An arginine on a β-strand marks the binding site on the target, an archaeal DUF1922 domain-containing protein. The binder is an antibody Fv with a heavy chain (HC) and a light chain (LC). All structures and binding effects described here are computed rather than measured.

Target sequence: MTEKERFWIIKCPRCHTHQIADSRNKSKTCSQCSRRFEILDLPILASAKDAREARAIVAELKMPRTTLSEPKVI

Starting design: VH: QVQLVQSGAEVRKPGASTKVSCKASGYTFTDFDMHWVRQAPGQGLEWMGIIYPEDGSTTYAQKLQGRVTMTRDTSTSTVYMELSSLRSEDTAVYYCARPRGDDGGGGWTFAYWGQGTLVTVSS VL: QSVLTQPSSVSGTPGQRVTISCSGSSSNIDLNNVNWYQQLPGTAPKLLIYGDGKRPSGVPDRFSGSKSGTSASLAISGLQSEDEADYYCAAFDDSLNAQVFGGGTKLTVL

Co-folded model of the target and the binder:
């Protein structure tokens, strides 16, 4: 069997919110819109071995476009 | 003026079933999901599950899988929660709750709640 | 045992600022919105704060919410006697595939 990374970054097919799925599960309930959906037919946008890395990827994808195109305030 | 009006209090014996209704008004019933949340006396809130009125599909909390059934009647804008094989620990106030549904609040922001239905399970 | 951890009680006197903490994990609070509910005795919960810190129409601005990492906080400034209630934090948990709540905090106004 091919070892898969534990966490998949996906996009809800209904509301398009980026979120983390456990690669061992067949379905997920959207963390934003509450709709249940099957994972197997969705594009896997990224993957990670641990939750910290997966969180970082999702956090960056959730940033507003204008924030990503402008200098950050420190 | 969203309103969620629930059926009245019930007393049941262990092993029986209870079915609580929640009648929705003031919005398009099939546009919003409906959640059920319960609260045992003197205790906190516990999410039980969700029903999608558009197609009647459901997702239940793992702890309750196999004992809970949620249904809806679109002609009366009513959802139902049925809990079977009742035990004393099922004594609680049962709430229906509807999401806010705007400006990024999403499906988990419970802005509207029914008045609650006390279900008492006693021998 | 609640998934989200809150103190069981907090107290304050009128006019003071109090805070209520909510501790979660990377599977809930970190990436998912935190909501707060106020529950007056004998009533249904009322949405107080959503989206980590937004206030619904009709909630006074002396209520505020914030989040850092896996923890969230509700602050109540200008404390009033009618603020005496139970307060619950809530968030979706990606591992449990469910909404989770804190155990509740009883606020007493002395």
């Amino acid at each position: 069997m091919t070892e898969k990374e534990r966490f998949w970054i996906i996009k809800c097919p209904r509301c398009h919110t980026h979120q983390i799925a456990d690669s061992r599960n067949k379905s997920k309930t959207c963390s934003q819109c509450s709709r249940r959906f099957e994972i197997l037919d969705l594009p896997i946008l990224a993957s990670a071995k641990d939750a910290r890395e997966a969180r970082a990827i999702v956090a960056e994808l959730k940033m507003p476009r204008t924030t990503l195109s402008e200098p950050k305030v420190i | 003026q969203v309103q969620l009006v629930q059926s009245g209090a019930e007393v049941r014996k262990p092993g029986a079933s209870t079915k609580v209704s929640c009648k929705a008004s003031g919005y398009t019933f099939t546009d919003f999901d409906m959640h059920w949340v319960r609260q045992a006396p003197g205790q906190g809130l516990e999410w039980m599950g969700i029903i999608y009125p558009e197609d009647g599909s459901t997702t239940y909390a793992q702890k309750l899988q196999g004992r809970v059934t949620m249904t809806r009647d679109t002609s009366t804008s009513t959802v139902y929660m049925e809990l079977s094989s009742l035990r004393s620990e099922d004594t609680a106030v049962y709430y229906c709750a509807r999401p806010r549904g705007d400006d990024g609040g999403g499906g988990w922001t419970f802005a509207y709640w029914g008045q609650g239905t006390l279900v008492t399970v006693s021998s | 045992q609640s998934v989200l951890t809150q103190p069981s009680s907090v107290s304050g006197t009128p006019g003071q600022r109090v805070t209520i903490s909510c501790s979660g994990s990377s599977s809930n609070i970190d990436l998912n919105n935190v909501n707060w509910y106020q529950q007056l005795p004998g009533t249904a919960p009322k949405l107080l704060i959503y989206g980590d810190g937004k206030r619904p129409s009709g909630v006074p601005d002396r209520f505020s919410g914030s989040k850092s990492g896996t923890s969230a906080s509700l602050a109540i400034s200008g404390l009033q006697s009618e603020d005496e209630a139970d307060y619950y934090c809530a968030a979706f948990d990606d591992s449990l595939n469910a909404q989770v709540f804190g155990g509740g905090t009883k606020l007493t106004v002395l």

Numbering is sequential along each chain, and residues without an HC or LC prefix belong to the target. At the start, that arginine, R35, forms a salt bridge with HC D55. HC W108 lies against T29, S31, Q32 and S34, while CDR-L1 meets the helix bearing R55.

## Design 1: LC F92L and LC D94S

Against the starting design, LC F92L with LC D94S has the predicted advantage in binding. In CDR-L3, the smaller leucine keeps the phenylalanine's contact with S31 but leaves T29, and the serine gives up a salt bridge to K28. The pose shifts, and HC E54 gains a salt bridge to R14. The benefit may come from this repositioning, though neither change is isolated. The pair becomes the working design.

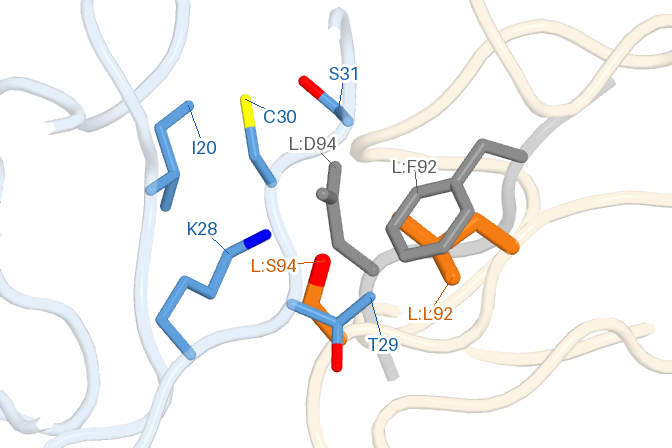
LC F92L and LC D94S near I20, K28, T29 and S31, with old side chains gray, new ones orange and target residues blue. Each close-up shows one of several predicted models, with close polar atoms joined by dashes; the text goes by what most predictions agree on, which may be fewer bonds.

## Design 2: HC D55Y and LC S95G

The HC D55Y, LC S95G variant is expected to bind far less strongly than the working design. HC D55 in CDR-H2 pairs with R35, and LC S95 in CDR-L3 hydrogen-bonds to R6 and D22. Tyrosine lacks the charge and glycine the hydroxyl, so either could be responsible. The variant has no reliable pose to examine and is dropped.

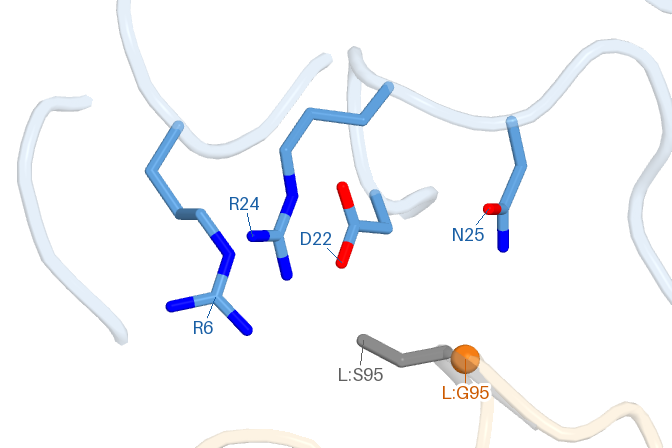
LC S95G near R6, D22, R24 and N25, overlaid on the earlier pose.

## Design 3: LC N97H

With LC N97H, predicted engagement with the target fades sharply. The CDR-L3 asparagine rests against K28 and T29 and hydrogen-bonds to the backbone of S27 and T29. A bulkier ring may fit this strand poorly, although the variant's placement is too uncertain to tell. Asparagine stays.

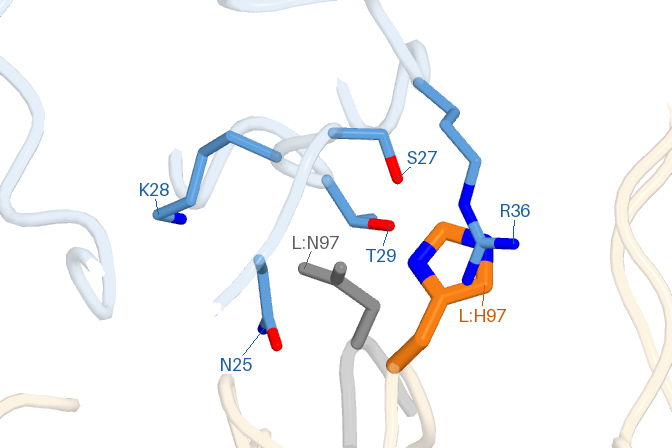
LC N97H near S27, K28, T29 and R36, overlaid on the earlier pose.

## Design 4: HC G106I

The computed outcome of HC G106I is a large loss of binding. This CDR-H3 glycine only grazes S31 and Q32, and the variant finds no convincing pose. A branched side chain may crowd the loop or restrict a backbone shape that glycine allows. Glycine is retained.

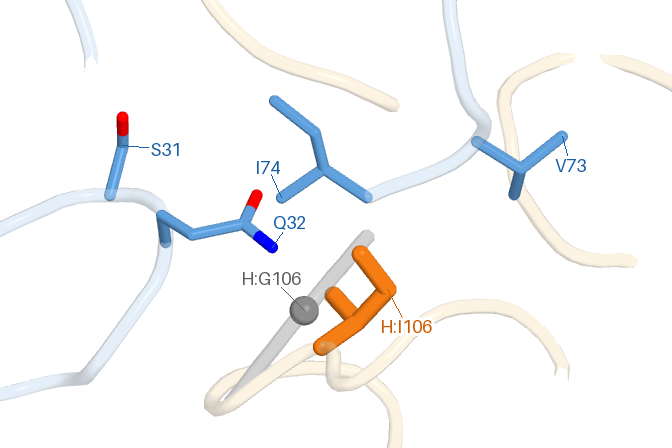
HC G106I near S31, Q32, V73 and I74.

## Design 5: HC E54D

HC E54D yields a binder predicted to match the working design. Both acids form salt bridges from CDR-H2 to R14 and R35, suggesting that these flexible arginines accommodate the shorter reach. Glutamate remains.

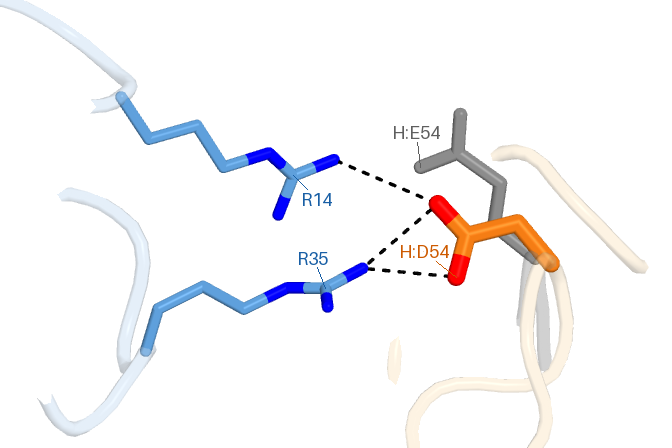
HC E54D beside R14 and R35.

## Design 6: HC D55T and HC G107S

Comparing HC D55T plus HC G107S with the working design, predicted binding strongly favors the working design. The CDR-H3 serine keeps the backbone bond to Q32 and adds contacts with C33 and S34. However, HC T55 makes no lasting contact, and HC E54 also loses R35, although HC D33 picks it up. Disrupted charge pairing is a plausible cause, but the serine may contribute. Neither change is kept.

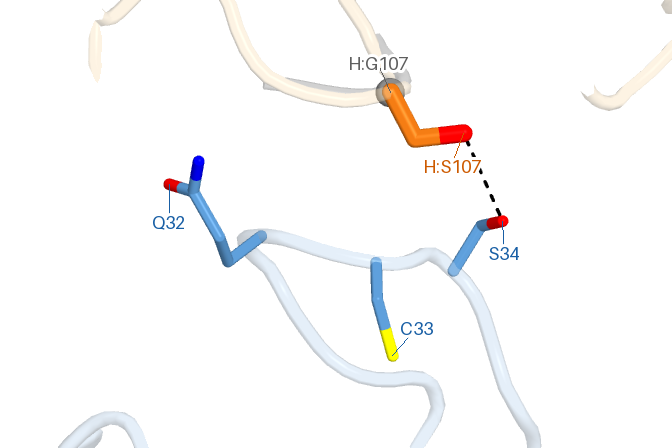
HC G107S beside Q32, C33 and S34.

## Design 7: LC D30E

The LC D30E variant is predicted to bind more strongly than the working design. In CDR-L1, the aspartate touches A51 and holds R55 through a salt bridge and a backbone hydrogen bond, whereas the longer glutamate keeps only A51. These contacts do not explain the gain. The change enters the working design.

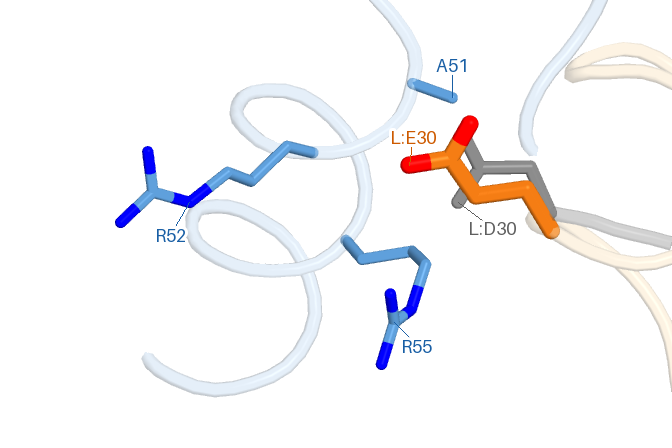
LC D30E beside A51, R52 and R55.

## Design 8: HC I50Q and LC S27T

With HC I50Q and LC S27T, modelled engagement remains steady. The CDR-H2 glutamine bonds to the backbone of S34, which isoleucine only brushes, and the CDR-L1 threonine gains contact with F7. Meanwhile HC Y52 trades S34 for R14, and HC E54 loses R14. Gains and losses may cancel, and the pair is set aside.

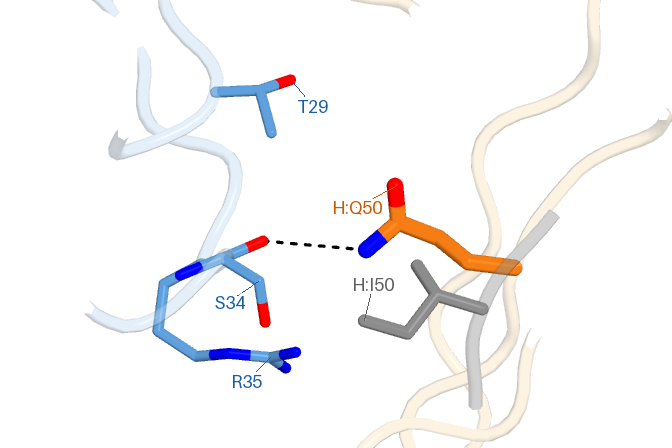
HC I50Q near T29, S34 and R35.

## Design 9: HC Y52F and HC S57E

HC Y52F with HC S57E brings a predicted gain in binding. Phenylalanine loses the tyrosine's hydrogen bond to the S34 backbone but still lies against S34 and R35. Glutamate replaces serine's hydrogen bond to R35 with a salt bridge. Elsewhere, HC W108 gains a bond to S34, and LC L31 contacts R55. More negative charge around R35 plausibly helps, though the two CDR-H2 changes cannot be separated. Both are carried forward.

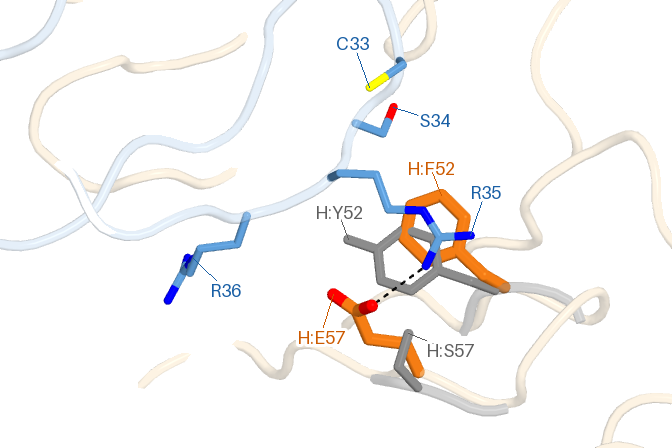
HC Y52F and HC S57E beside S34, R35 and R36.

## Design 10: HC D102T

HC D102T gives a binder computed to be about equivalent to the working design. The CDR-H3 aspartate scarcely reaches Q32, while the threonine bonds to it through its own backbone. This added bond apparently matters little, and aspartate stays.

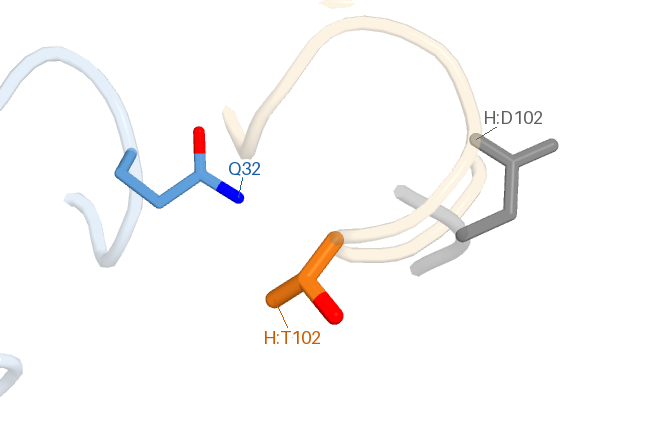
HC D102T beside Q32.

## Design 11: HC P99K and LC N97H

For HC P99K with LC N97H versus the working design, the predicted advantage lies heavily with the working design. The CDR-H3 lysine reaches the Q32 backbone, where proline has no stable contact, and the histidine bonds to S27, T29 and R36. Yet HC D33 and HC G107 lose their bonds to S34. Since the histidine also fares badly alone, it may again be the cause, despite its contacts. Both changes are discarded.

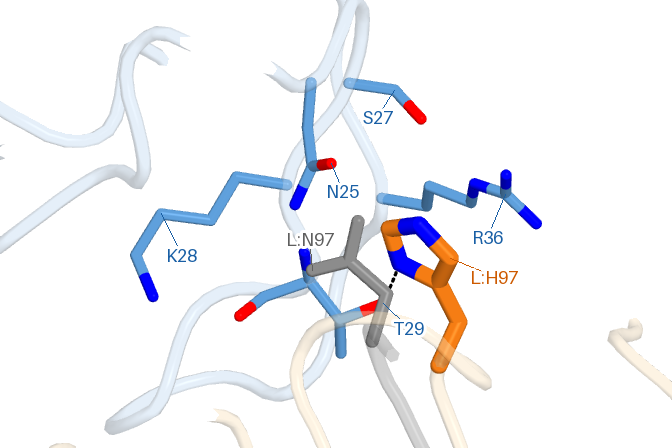
LC N97H near S27, K28, T29 and R36.

## Design 12: HC D33F and HC F52D

The HC D33F, HC F52D variant is predicted to bind much more weakly. In CDR-H1, HC F33 lies against C33, S34 and R35 but cannot make the aspartate's hydrogen bond to S34. HC D52 forms salt bridges with R14 and R35 but leaves S34, and HC E54 loses R35. The ring and the acid do not appear interchangeable, so the swap is dropped.

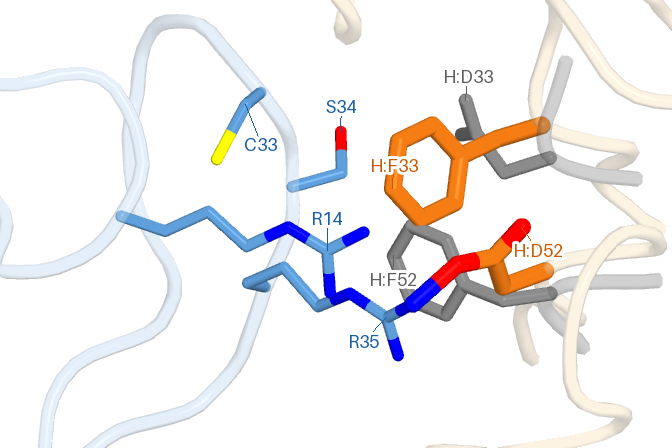
HC F52D and HC D33F near R14, C33, S34 and R35.

## Design 13: HC D55E and HC D102Q

With HC D55E and HC D102Q, computed engagement weakens. The glutamate preserves the salt bridge to R35, and the glutamine loses only a glancing contact with Q32. However, HC E54 loses R35, HC D33 loses S34, and LC L31 loses R55. The longer acid may unsettle its neighbors, but it is not tested alone. Neither change is adopted.

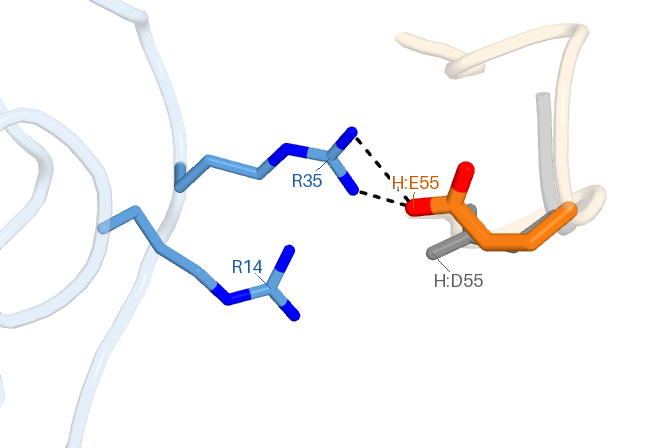
HC D55E beside R14 and R35.

## Design 14: HC W108H and LC E30M

The expected outcome of HC W108H with LC E30M is a large drop in binding. The CDR-H3 tryptophan spans T29, S31 and S34 and bonds to the C30 backbone, whereas the smaller histidine keeps only S34. Methionine retains A51 and adds R52 and R55. Losing the broad indole surface is the likelier cause, though unproven, and the working design stands.

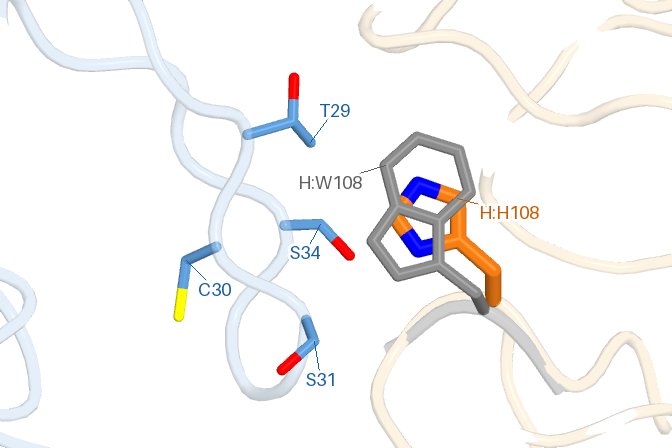
HC W108H near T29, C30, S31 and S34.

## Design 15: LC S94V and LC S95A

LC S94V with LC S95A produces a binder predicted to equal the working design. Alanine loses the serine's bonds to R6 and D22, while both new CDR-L3 residues bond to N25 through their backbones. The lost hydroxyl therefore seems dispensable, at least alongside the valine. The serines remain.

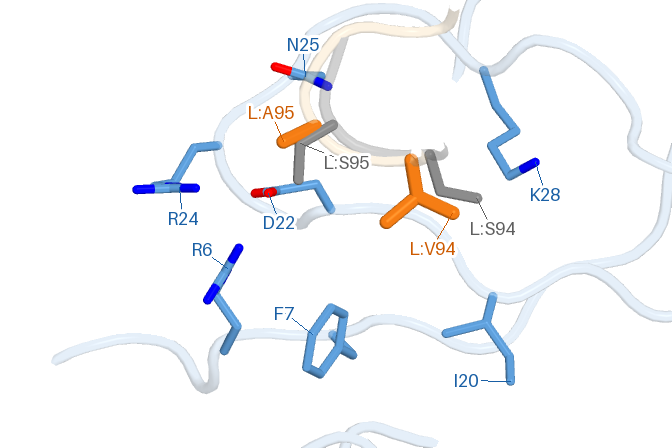
LC S95A and LC S94V near R6, D22, N25 and K28.

## Design 16: HC F52S

Set against the working design, HC F52S is at a predicted disadvantage. Serine only skims R14 and R35, where the ring lies against S34 and R35. HC E54 loses R35, and HC G107 and HC W108 lose hydrogen bonds to S34. The ring thus appears to support the surrounding interface, and it is kept.

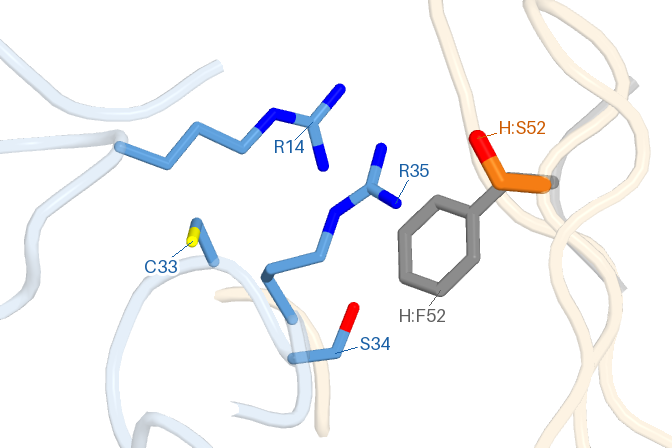
HC F52S near R14, S34 and R35.

## Final design

The best overall is design 9, which carries HC Y52F, HC S57E, LC D30E, LC F92L and LC D94S. It is predicted to bind far better than the starting design, with a confidently modelled interface.

Final sequence: VH: QVQLVQSGAEVRKPGASTKVSCKASGYTFTDFDMHWVRQAPGQGLEWMGIIFPEDGETTYAQKLQGRVTMTRDTSTSTVYMELSSLRSEDTAVYYCARPRGDDGGGGWTFAYWGQGTLVTVSS VL: QSVLTQPSSVSGTPGQRVTISCSGSSSNIELNNVNWYQQLPGTAPKLLIYGDGKRPSGVPDRFSGSKSGTSASLAISGLQSEDEADYYCAALDSSLNAQVFGGGTKLTVL

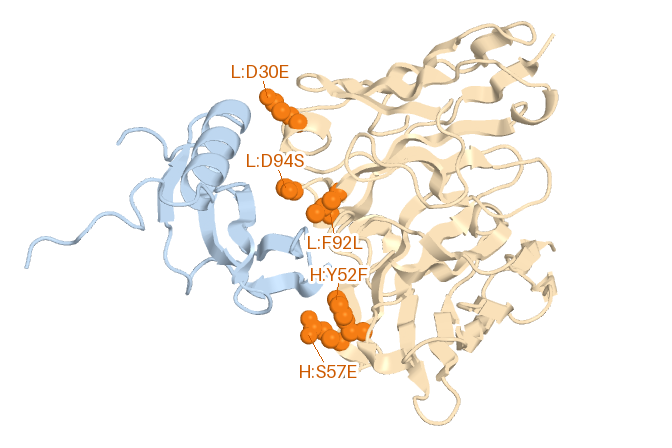
The final complex, with the target pale blue, the binder pale orange and side chains that differ from the start as orange spheres.

## What the target wants

The predictions favor an acidic CDR-H2 around R14 and R35: either acid at HC 54, aspartate at HC 55 and glutamate at HC 57, beside an aromatic ring at HC 52. Along T29 to S34, they favor HC W108 for its broad surface, HC D33 for its hydrogen bond, and a glycine-rich CDR-H3. On the light chain, the favored design places a compact asparagine at LC 97 against S27 to T29, leucines at LC 31 and LC 92 against the helix and S31, and glutamate at LC 30. Salt bridges to K28 and R55 appear unnecessary.

The clearest changes to avoid are histidine at LC 97, isoleucine at HC 106 and serine at HC 52. Replacing HC D33, HC D55 or HC W108 also looks unfavorable, though only paired changes support this. Added contacts alone do not ensure better predicted binding, especially when existing bonds to S34 or R35 are lost.